# Minibinder design against Burkholderiales gluconokinase

Target, gluconokinase from Burkholderiales (possibly one domain of it): MATPSRSADPPHIVVMGVAGCGKSVVGAQLAARLKLPLVEGDDFHPASNIEKMRHGIPLTDVDRAGWLQHLADELRARPDGVVLTCSALKRSYRETLRGAMQPLHFLHLSLTPHQALERVSSRTDHFYPPSLVASQFEALEDPKGEALVLQVDATEHVDRIVERAVRWLAVTA
Starting binder, an 83-residue minibinder: QRRRTAEEAFRLFMKYSRQYIRLRQRMNQQQQQPQQQRFDDFDDGGPPPPPDFEAEYEEQQQELNLLEKIITELMKEYIRLAQ

The two are predicted to dock like this:
């Protein structure tokens, strides 16, 4: 007796990466394609975290702990699937989220430092401090080799990124 | 004048970014923490910090501003060199 495809179980997927990688754009298109809700992780930062980031002060692990717990709660609240955007730069952060939902997929939108700085420096509608970009690359622990991670070049067209993610979810969800 | 490589520009960008972040964090902590070592028992709301603390804060702010300029110029140089 063949086990039916698990395509009927809606996935939980985190779209991750450094600032400028396109988490919101990819997350929105992926959520629309999968017919799942989108949760923008940055919407759950307390005002104190937002103020630190606005002034170029990187968040500490303590600053992130409450934020990550809120995101974990959002995953638990959506057993029928969700697309979550979250930088998720350290393995311990990803493990906190995995503790809330299994299986949990991660789509890593990868940028080189040059690509990230180019994108941040070209923005006219937002000033993102270059020192925060530096801190993000220092904090990034490459998720390659972790369970249920798809790593893509963030400079690919969004449509292609989304198509790759959909195909990957169809065989691993 | 020695020309800088993209690798050197990036390394310096990271170095000065770390310095900026550490200084910013120290200044943020100093403003959020009550003074621990000295407690004026007669203090009923506190005068402002001593003038030498205010001068130190102003020097730190000037250093932040200089680091921001250095970091921005190194970022621009790195982007140009790494093309």
């Amino acid at each position: 007796m063949a086990t039916p495809s698990r395509s009927a179980d809606p996935p939980h997927i985190v779209v991750m990466g450094v600032a400028g990688c396109g988490k919101s754009v990819v997350g929105a298109q992926l959520a629309a394609r999968l017919k799942l809700p989108l949760v923008e992780g940055d919407d759950f930062h307390p005002a104190s975290n937002i103020e630190k980031m606005r002034h170029g002060i990187p968040l500490t692990d303590v600053d992130r702990a409450g934020w990550l717990q809120h995101l974990a709660d959002e995953l638990r609240a959506r057993p029928d699937g969700v697309v979550l955007t979250c930088s998720a730069l350290k393995r311990s952060y990803r493990e906190t989220l995995r503790g809330a939902m299994q299986p949990l997929h991660f789509l890593h939108l990868s940028l080189t430092p040059h690509q990230a700085l180019e994108r941040v420096s070209s923005r006219t509608d937002h000033f993102y401090p270059p020192s925060l970009v530096a801190s993000q690359f220092e904090a990034l622990e490459d998720p390659k080799g972790e369970a249920l991670v798809l790593q893509v070049d963030a400079t690919e067209h969004v449509d292609r990124i989304v198509e790759r993610a959909v195909r990957w979810l169809a065989v691993t969800a | 004048q020695r020309r800088r490589t993209a690798e050197e520009a990036f390394r310096l960008f990271m170095k000065y970014s770390r310095q900026y972040i550490r200084l910013r964090q120290r200044m943020n902590q100093q403003q959020q923490q009550p003074q621990q070592q000295r407690f004026d028992d007669f203090d009923d709301g506190g005068p402002p910090p001593p003038p030498d603390f205010e001068a130190e804060y102003e020097e730190q702010q000037q250093e932040l501003n200089l680091l921001e300029k250095i970091i921005t110029e190194l970022m621009k140089e790195y982007i140009r060199l790494a093309q």

Gluconokinase transfers phosphate from ATP to gluconate. Every structure and every effect on binding described here was computed, and none was measured at the bench.

The binder met the target with two helices. The site combined target helix residues (Glu51, Lys52, His55, Pro113, His114, Leu117, Glu118, Ser121, Pro130, Ser131, Ala134, Ser135 and Glu138) with loop residues (Gly56, Ile57, Pro58 and Pro129). In the starting design, the binder's Phe10, Phe13, Met14 and Met75 covered the greasy middle of this surface. Arg18 formed a salt bridge with the target's Glu138, and Arg24 hydrogen-bonded to the backbone of His55. Tyr78, Ile79 and Ala82 lay along the target's His114 side. This starting binder was the first template, and each design below was compared with the template of its moment.

1. This design carried phenylalanine in place of Asn28, phenylalanine in place of Tyr78 and leucine in place of Ile79. It was predicted to improve binding, and all three mutations entered the template. On helix 1, Asn28 had touched only the target's Ile57, whereas Phe28 reached both Ile57 and Lys52. On helix 2, Phe78 kept the tyrosine's contacts with Pro113, His114 and Leu117. Leu79 kept its neighbors Leu117 and Glu118, along with the backbone hydrogen bond to His114, and also packed against His114. A likely reason is the extra nonpolar surface at position 28, but the three mutations were not separated.

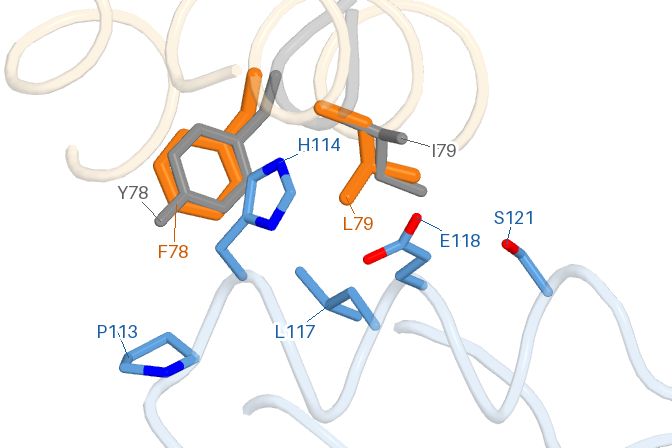
Phenylalanine in place of Tyr78 and leucine in place of Ile79, with the old side chains gray, the new ones orange and the target's Pro113, His114, Leu117, Glu118 and Ser121 blue. In every panel, a dashed line is a polar contact in that particular model; only those that persist from model to model count as bonds in the text.

2. Next came phenylalanine in place of Arg24, leucine in place of Ile71 and methionine in place of Leu79. Predicted affinity fell sharply, so the template stayed as it was. Arg24 had packed on the target's His55 and hydrogen-bonded to its backbone. Ile71 had made only slight contact with Pro130, while Leu79 had rested on His114, Leu117 and Glu118. The model did not settle on a reliable placement for the new binder, so its contacts cannot be read. Phenylalanine cannot replace arginine's side-chain hydrogen bond, which may have contributed.

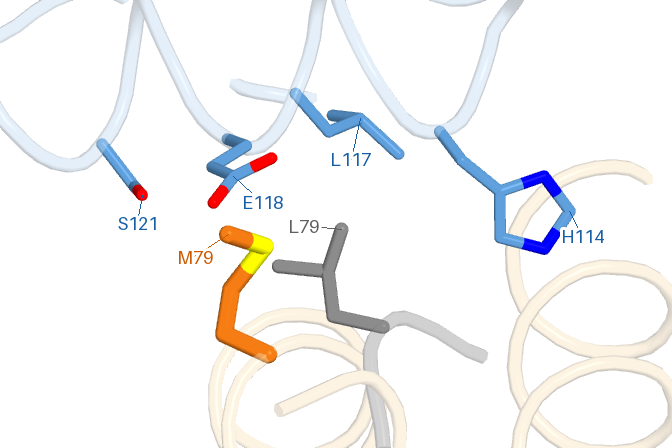
Methionine in place of Leu79, near the target's His114, Leu117, Glu118 and Ser121.

3. Both mutations here removed a positive charge from helix 1: isoleucine in place of Arg18 and glutamate in place of Arg24. The pair was predicted to weaken binding severely, and neither was kept. Arg18 had paired with the target's Glu138, and Arg24 had held the backbone of His55. No trustworthy pose emerged for the variant. Isoleucine cannot form a salt bridge, so losing the charge opposite Glu138 is a plausible cause, though the share of each mutation is unknown.

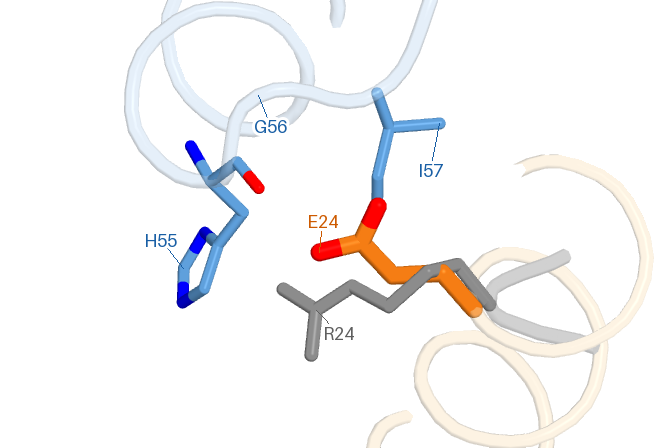
Glutamate in place of Arg24, near the target's His55, Gly56 and Ile57.

4. This design had tryptophan in place of Phe10, glutamate in place of Asp41 and aspartate in place of Ala82. Predicted affinity was essentially unchanged, and the template was retained. Phe10 had packed on the target's Pro113; the larger Trp10 also reached Leu117 and Phe137. Asp82 gained a hydrogen bond to His114 while still packing on it, but Leu79 lost its backbone hydrogen bond to the same residue. Position 41, in the loop, had no steady target contact before or after. The gains and the loss may have roughly offset each other.

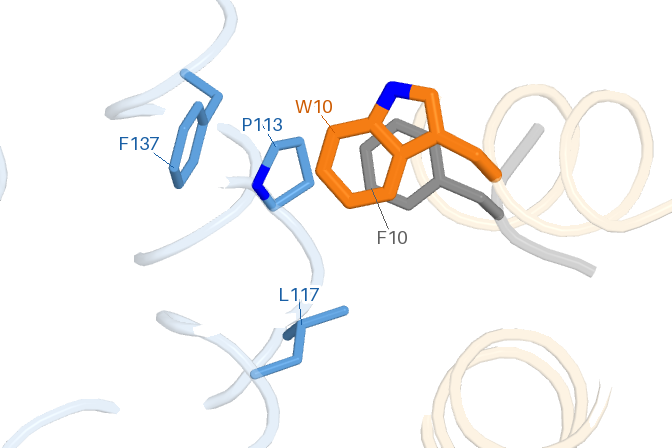
Tryptophan in place of Phe10, near the target's Pro113, Leu117 and Phe137.

5. Proline in place of Ser17, asparagine in place of Arg18 and valine in place of Gln83 were combined. The design was predicted to impair binding badly, and the template did not change. Ser17 had packed on the target's Ser131, Arg18 had bridged to Glu138, and Gln83 had only grazed His114. The new interface could not be modelled with confidence. Proline commonly disrupts helices, and asparagine carries no charge to pair with Glu138; either could have contributed to the large drop.

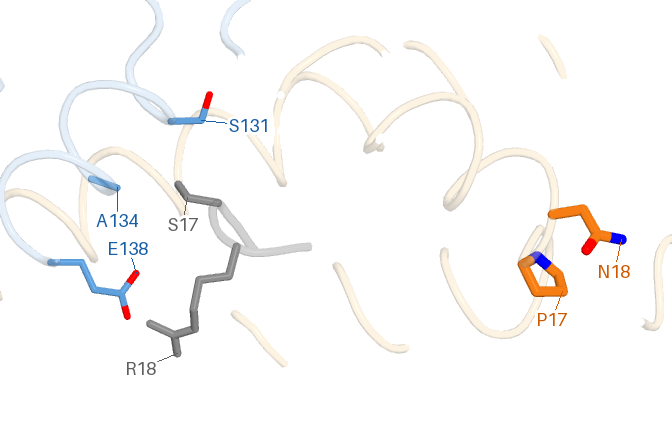
Proline in place of Ser17 and asparagine in place of Arg18, laid onto the earlier design's pose near the target's Ser131, Ala134 and Glu138.

6. Here asparagine stood in place of Arg24, histidine in place of Phe28 and isoleucine in place of Leu79. Binding was predicted to stay about level, so none of the three was adopted. Asn24 preserved the hydrogen bond to the backbone of the target's His55, although it now packed on Ile57 instead of His55. His28 kept Ile57 but lost Lys52. Ile79 retained its backbone hydrogen bond to His114 and its packing on Leu117 and Glu118, giving up only the packing on His114. The retained hydrogen bonds may explain why the combination was tolerated.

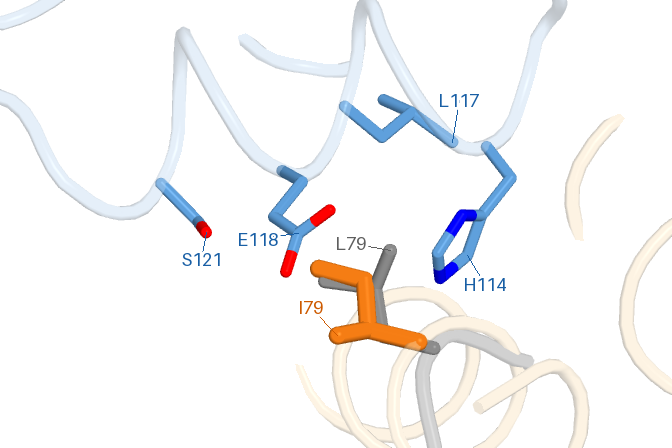
Isoleucine in place of Leu79, near the target's His114, Leu117, Glu118 and Ser121.

7. Two helix 1 positions changed together, with leucine in place of Phe13 and asparagine in place of Arg18. Predicted affinity dropped by a wide margin, and the template kept its phenylalanine and arginine. Phe13 had filled the space between the target's Leu117, Pro130 and Ala134, while Arg18 had formed the salt bridge with Glu138. The variant's placement was too uncertain to show what replaced those contacts. Leucine is still nonpolar but smaller than phenylalanine, and asparagine is uncharged, so either swap might be responsible.

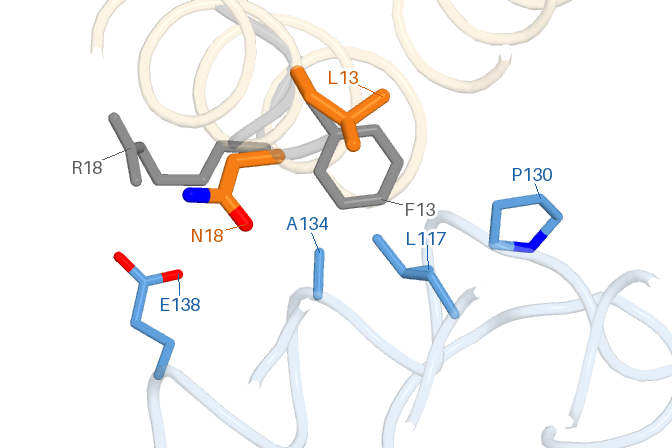
Leucine in place of Phe13 and asparagine in place of Arg18, laid onto the earlier design's pose near the target's Leu117, Pro130, Ala134 and Glu138.

8. The mutations were isoleucine in place of Phe10, phenylalanine in place of Tyr20 and methionine in place of Leu79. Together they were predicted to weaken binding greatly, and the template was left alone. Phe10 had lain on the target's Pro113, Tyr20 on Ser131, and Leu79 on His114, Leu117 and Glu118. With no dependable pose for the variant, the contacts do not reveal which change mattered. Loss of the aromatic ring facing Pro113 is one possibility.

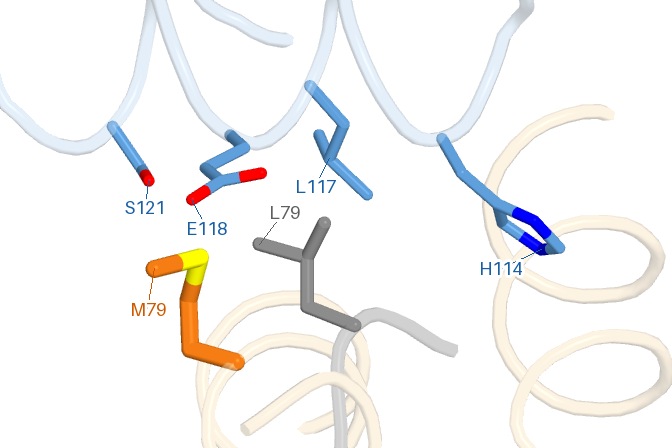
Methionine in place of Leu79, near the target's His114, Leu117, Glu118 and Ser121.

9. This design placed methionine at position 10 in place of Phe10, valine in place of Ile21 and methionine in place of Leu79. Predicted affinity fell steeply, and all three were dropped. Met10 made only slight contact with the target's Pro113 and Leu117. Val21 still packed on Pro58 but no longer on Ser131, in keeping with its smaller size. Met79 kept His114, Leu117 and Glu118 but lost the backbone hydrogen bond to His114. Elsewhere, Met75 let go of Ser121. The damage was spread over several contacts, so no single mutation can be blamed.

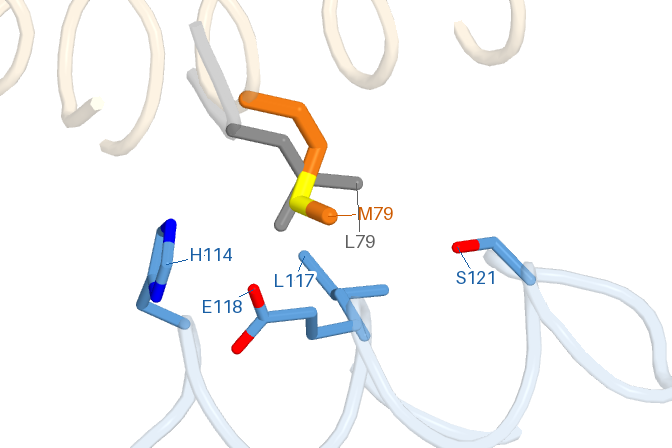
Methionine in place of Leu79, near the target's His114, Leu117, Glu118 and Ser121.

10. On helix 2, alanine went in place of Phe78 and isoleucine in place of Leu79. The pair was predicted to impair binding severely, and the template held. Phe78 had covered the target's Pro113, His114 and Leu117, while Ala78 only brushed His114. Ile79 kept Leu117 and Glu118 but lost both its packing on His114 and its backbone hydrogen bond there. Isoleucine at 79 had been tolerated in design 6, so the loss of the large ring at 78 is the likelier cause, though it was not tested alone.

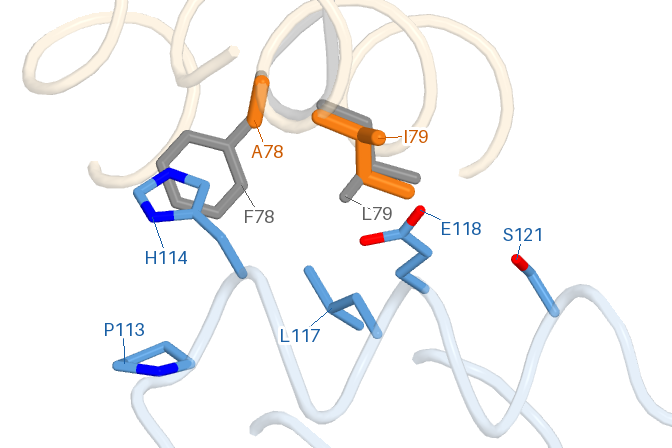
Alanine in place of Phe78 and isoleucine in place of Leu79, near the target's Pro113, His114, Leu117, Glu118 and Ser121.

11. Lysine in place of Phe28 was paired with asparagine in place of Gln83. Predicted affinity fell far below the template's, and neither mutation was carried forward. Phe28 had packed on the target's Lys52 and Ile57; Lys28 kept only Ile57. Residue 83 made the same slight contact with His114 as before. Suspicion therefore falls on position 28, where a positive charge near the target's Lys52 would be expected to be unfavorable.

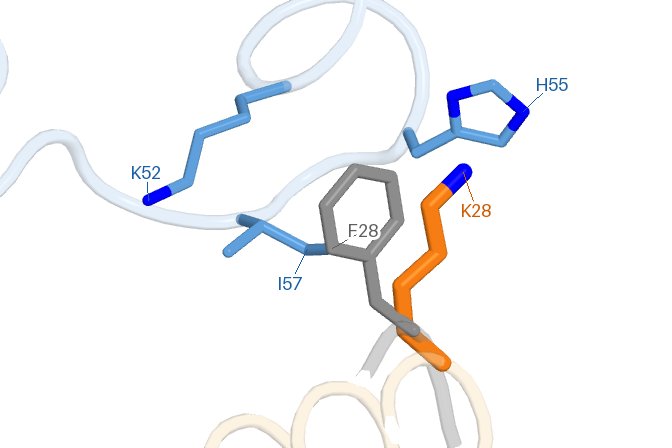
Lysine in place of Phe28, near the target's Lys52, His55 and Ile57.

12. The next mutations were valine in place of Tyr20 and serine in place of Ala82. They were predicted to strengthen binding, and both joined the template. Val20 still packed on the target's Ser131, and Ser82 exchanged packing on His114 for a hydrogen bond to it. Arg24 gave up the backbone of His55 but packed on Gly56 and hydrogen-bonded to Ser131, which Ile71 now also touched. Leu79 lost its backbone hydrogen bond to His114. The new polar contacts may have helped, but Asp82 had also bonded to His114 without a net gain, so that bond alone is not a full explanation.

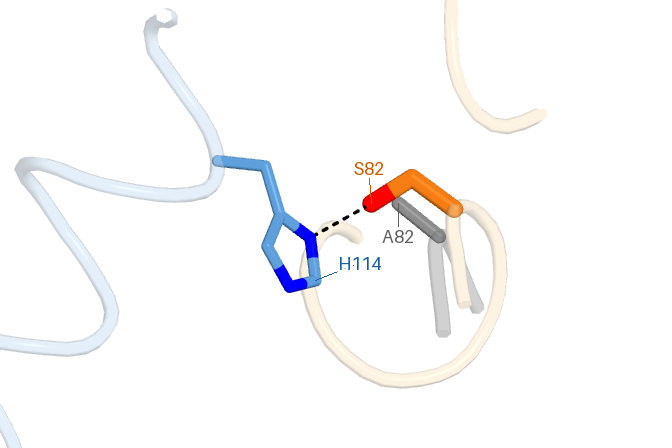
Serine in place of Ala82, near the target's His114.

13. Against this updated template, arginine replaced Phe13, isoleucine replaced Ser17 and valine replaced Ile21. Binding was predicted to be much weaker, and the template was unchanged. Phe13 had packed on the target's Leu117, Pro130 and Ala134, but Arg13 barely met Ala134. Ile17 swapped Ser131 for Ala134, and Val21 kept Pro58 while losing Ser131. Arg18 no longer packed on Glu138, Arg24 lost its hydrogen bond to Ser131, and Met75 left Pro130, although Ile71 gained it. A charged side chain suits that greasy pocket poorly, which probably contributed.

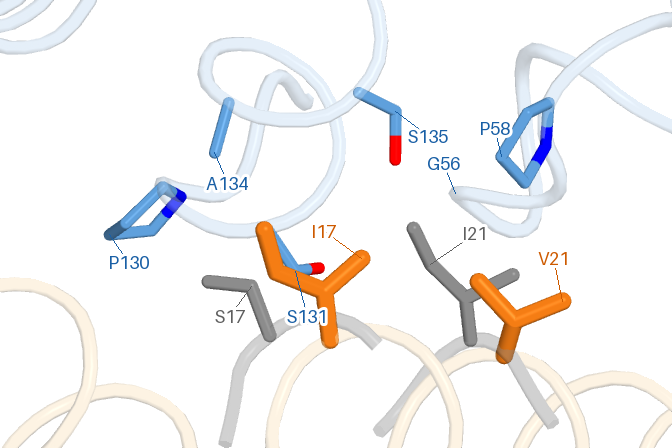
Isoleucine in place of Ser17 and valine in place of Ile21, near the target's Gly56, Pro58, Pro130, Ser131, Ala134 and Ser135.

14. Tryptophan in place of Phe10 was tried with isoleucine in place of Ala55. The design was predicted to bind about as well as the template, which was kept. Trp10 again added the target's Leu117 and Phe137 to the contact with Pro113, and residue 55 on helix 2 had no steady target contact in either version. The wider aromatic surface apparently brought no net benefit; the contacts do not show why.

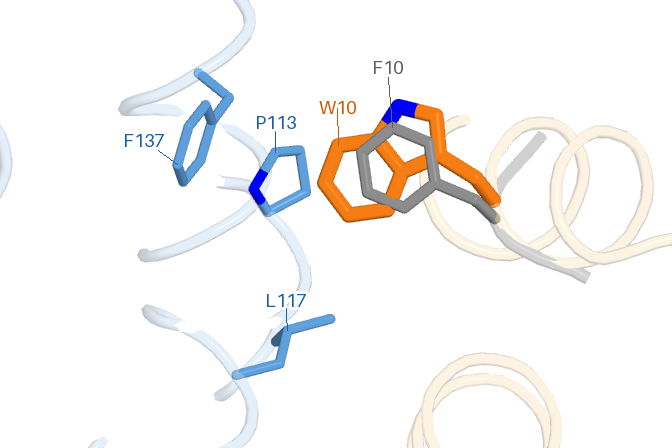
Tryptophan in place of Phe10, near the target's Pro113, Leu117 and Phe137.

15. Lysine in place of Arg4 accompanied tryptophan in place of Phe10. Predicted affinity neither rose nor fell appreciably, and the template remained. Residue 4, in a loop, made no steady contact with the target as either arginine or lysine, two positively charged residues. Trp10 once more touched Pro113, Leu117 and Phe137, with no overall gain to show for it.

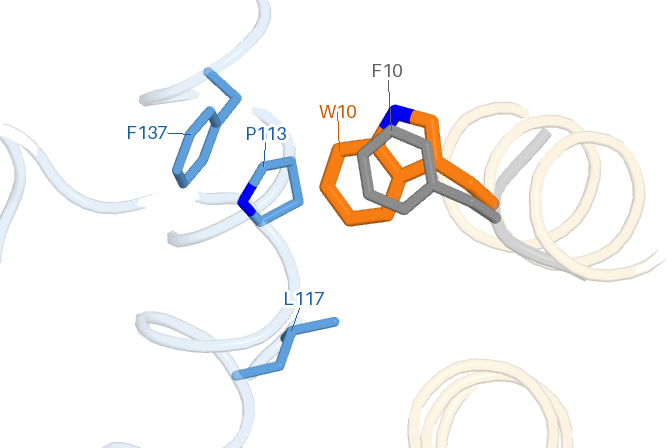
Tryptophan in place of Phe10, near the target's Pro113, Leu117 and Phe137.

The best design overall was therefore the template set by design 12. It differed from the starting binder by Val20, Phe28, Phe78, Leu79 and Ser82, and was predicted to bind better than that binder.

Final binder: QRRRTAEEAFRLFMKYSRQVIRLRQRMFQQQQQPQQQRFDDFDDGGPPPPPDFEAEYEEQQQELNLLEKIITELMKEFLRLSQ

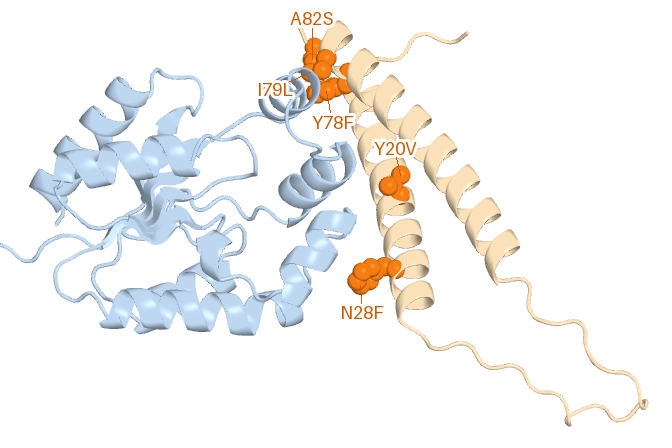
The whole final complex, with the target pale blue, the binder pale orange and the side chains that differ from the start shown as orange spheres.

## What this target wants from a binder

The predictions favor large nonpolar side chains over the target's Pro113, Leu117, Pro130 and Ala134. Phenylalanine served at binder positions 10, 13 and 78. At 10, tryptophan was an equal alternative, while isoleucine and methionine appeared only in much weaker designs. At 13, leucine and arginine did too, and at 78 so did alanine, always alongside other mutations.

Position 28 favors an aromatic residue against Ile57 and Lys52. Histidine was tolerated, but lysine is best avoided. At 79, leucine is the safest choice; isoleucine gave mixed results, and methionine occurred only in poor combinations. Isoleucine at 21 also looks worth keeping, since both designs with valine there fell sharply, though never through that change alone.

Arginine at 18 suits the target's Glu138, and every design that replaced it was predicted to be much weaker, again with other changes present. Position 24 favors a side chain able to hydrogen-bond near His55, Gly56 and Ser131: arginine did this, and asparagine was tolerated. Phenylalanine and glutamate there came only with large losses. A small polar residue at 82 can bond to His114, and serine was part of an improved design. Proline within helix 1 is a risk. Changes at positions 4, 41 and 55, away from the target, offered no visible benefit.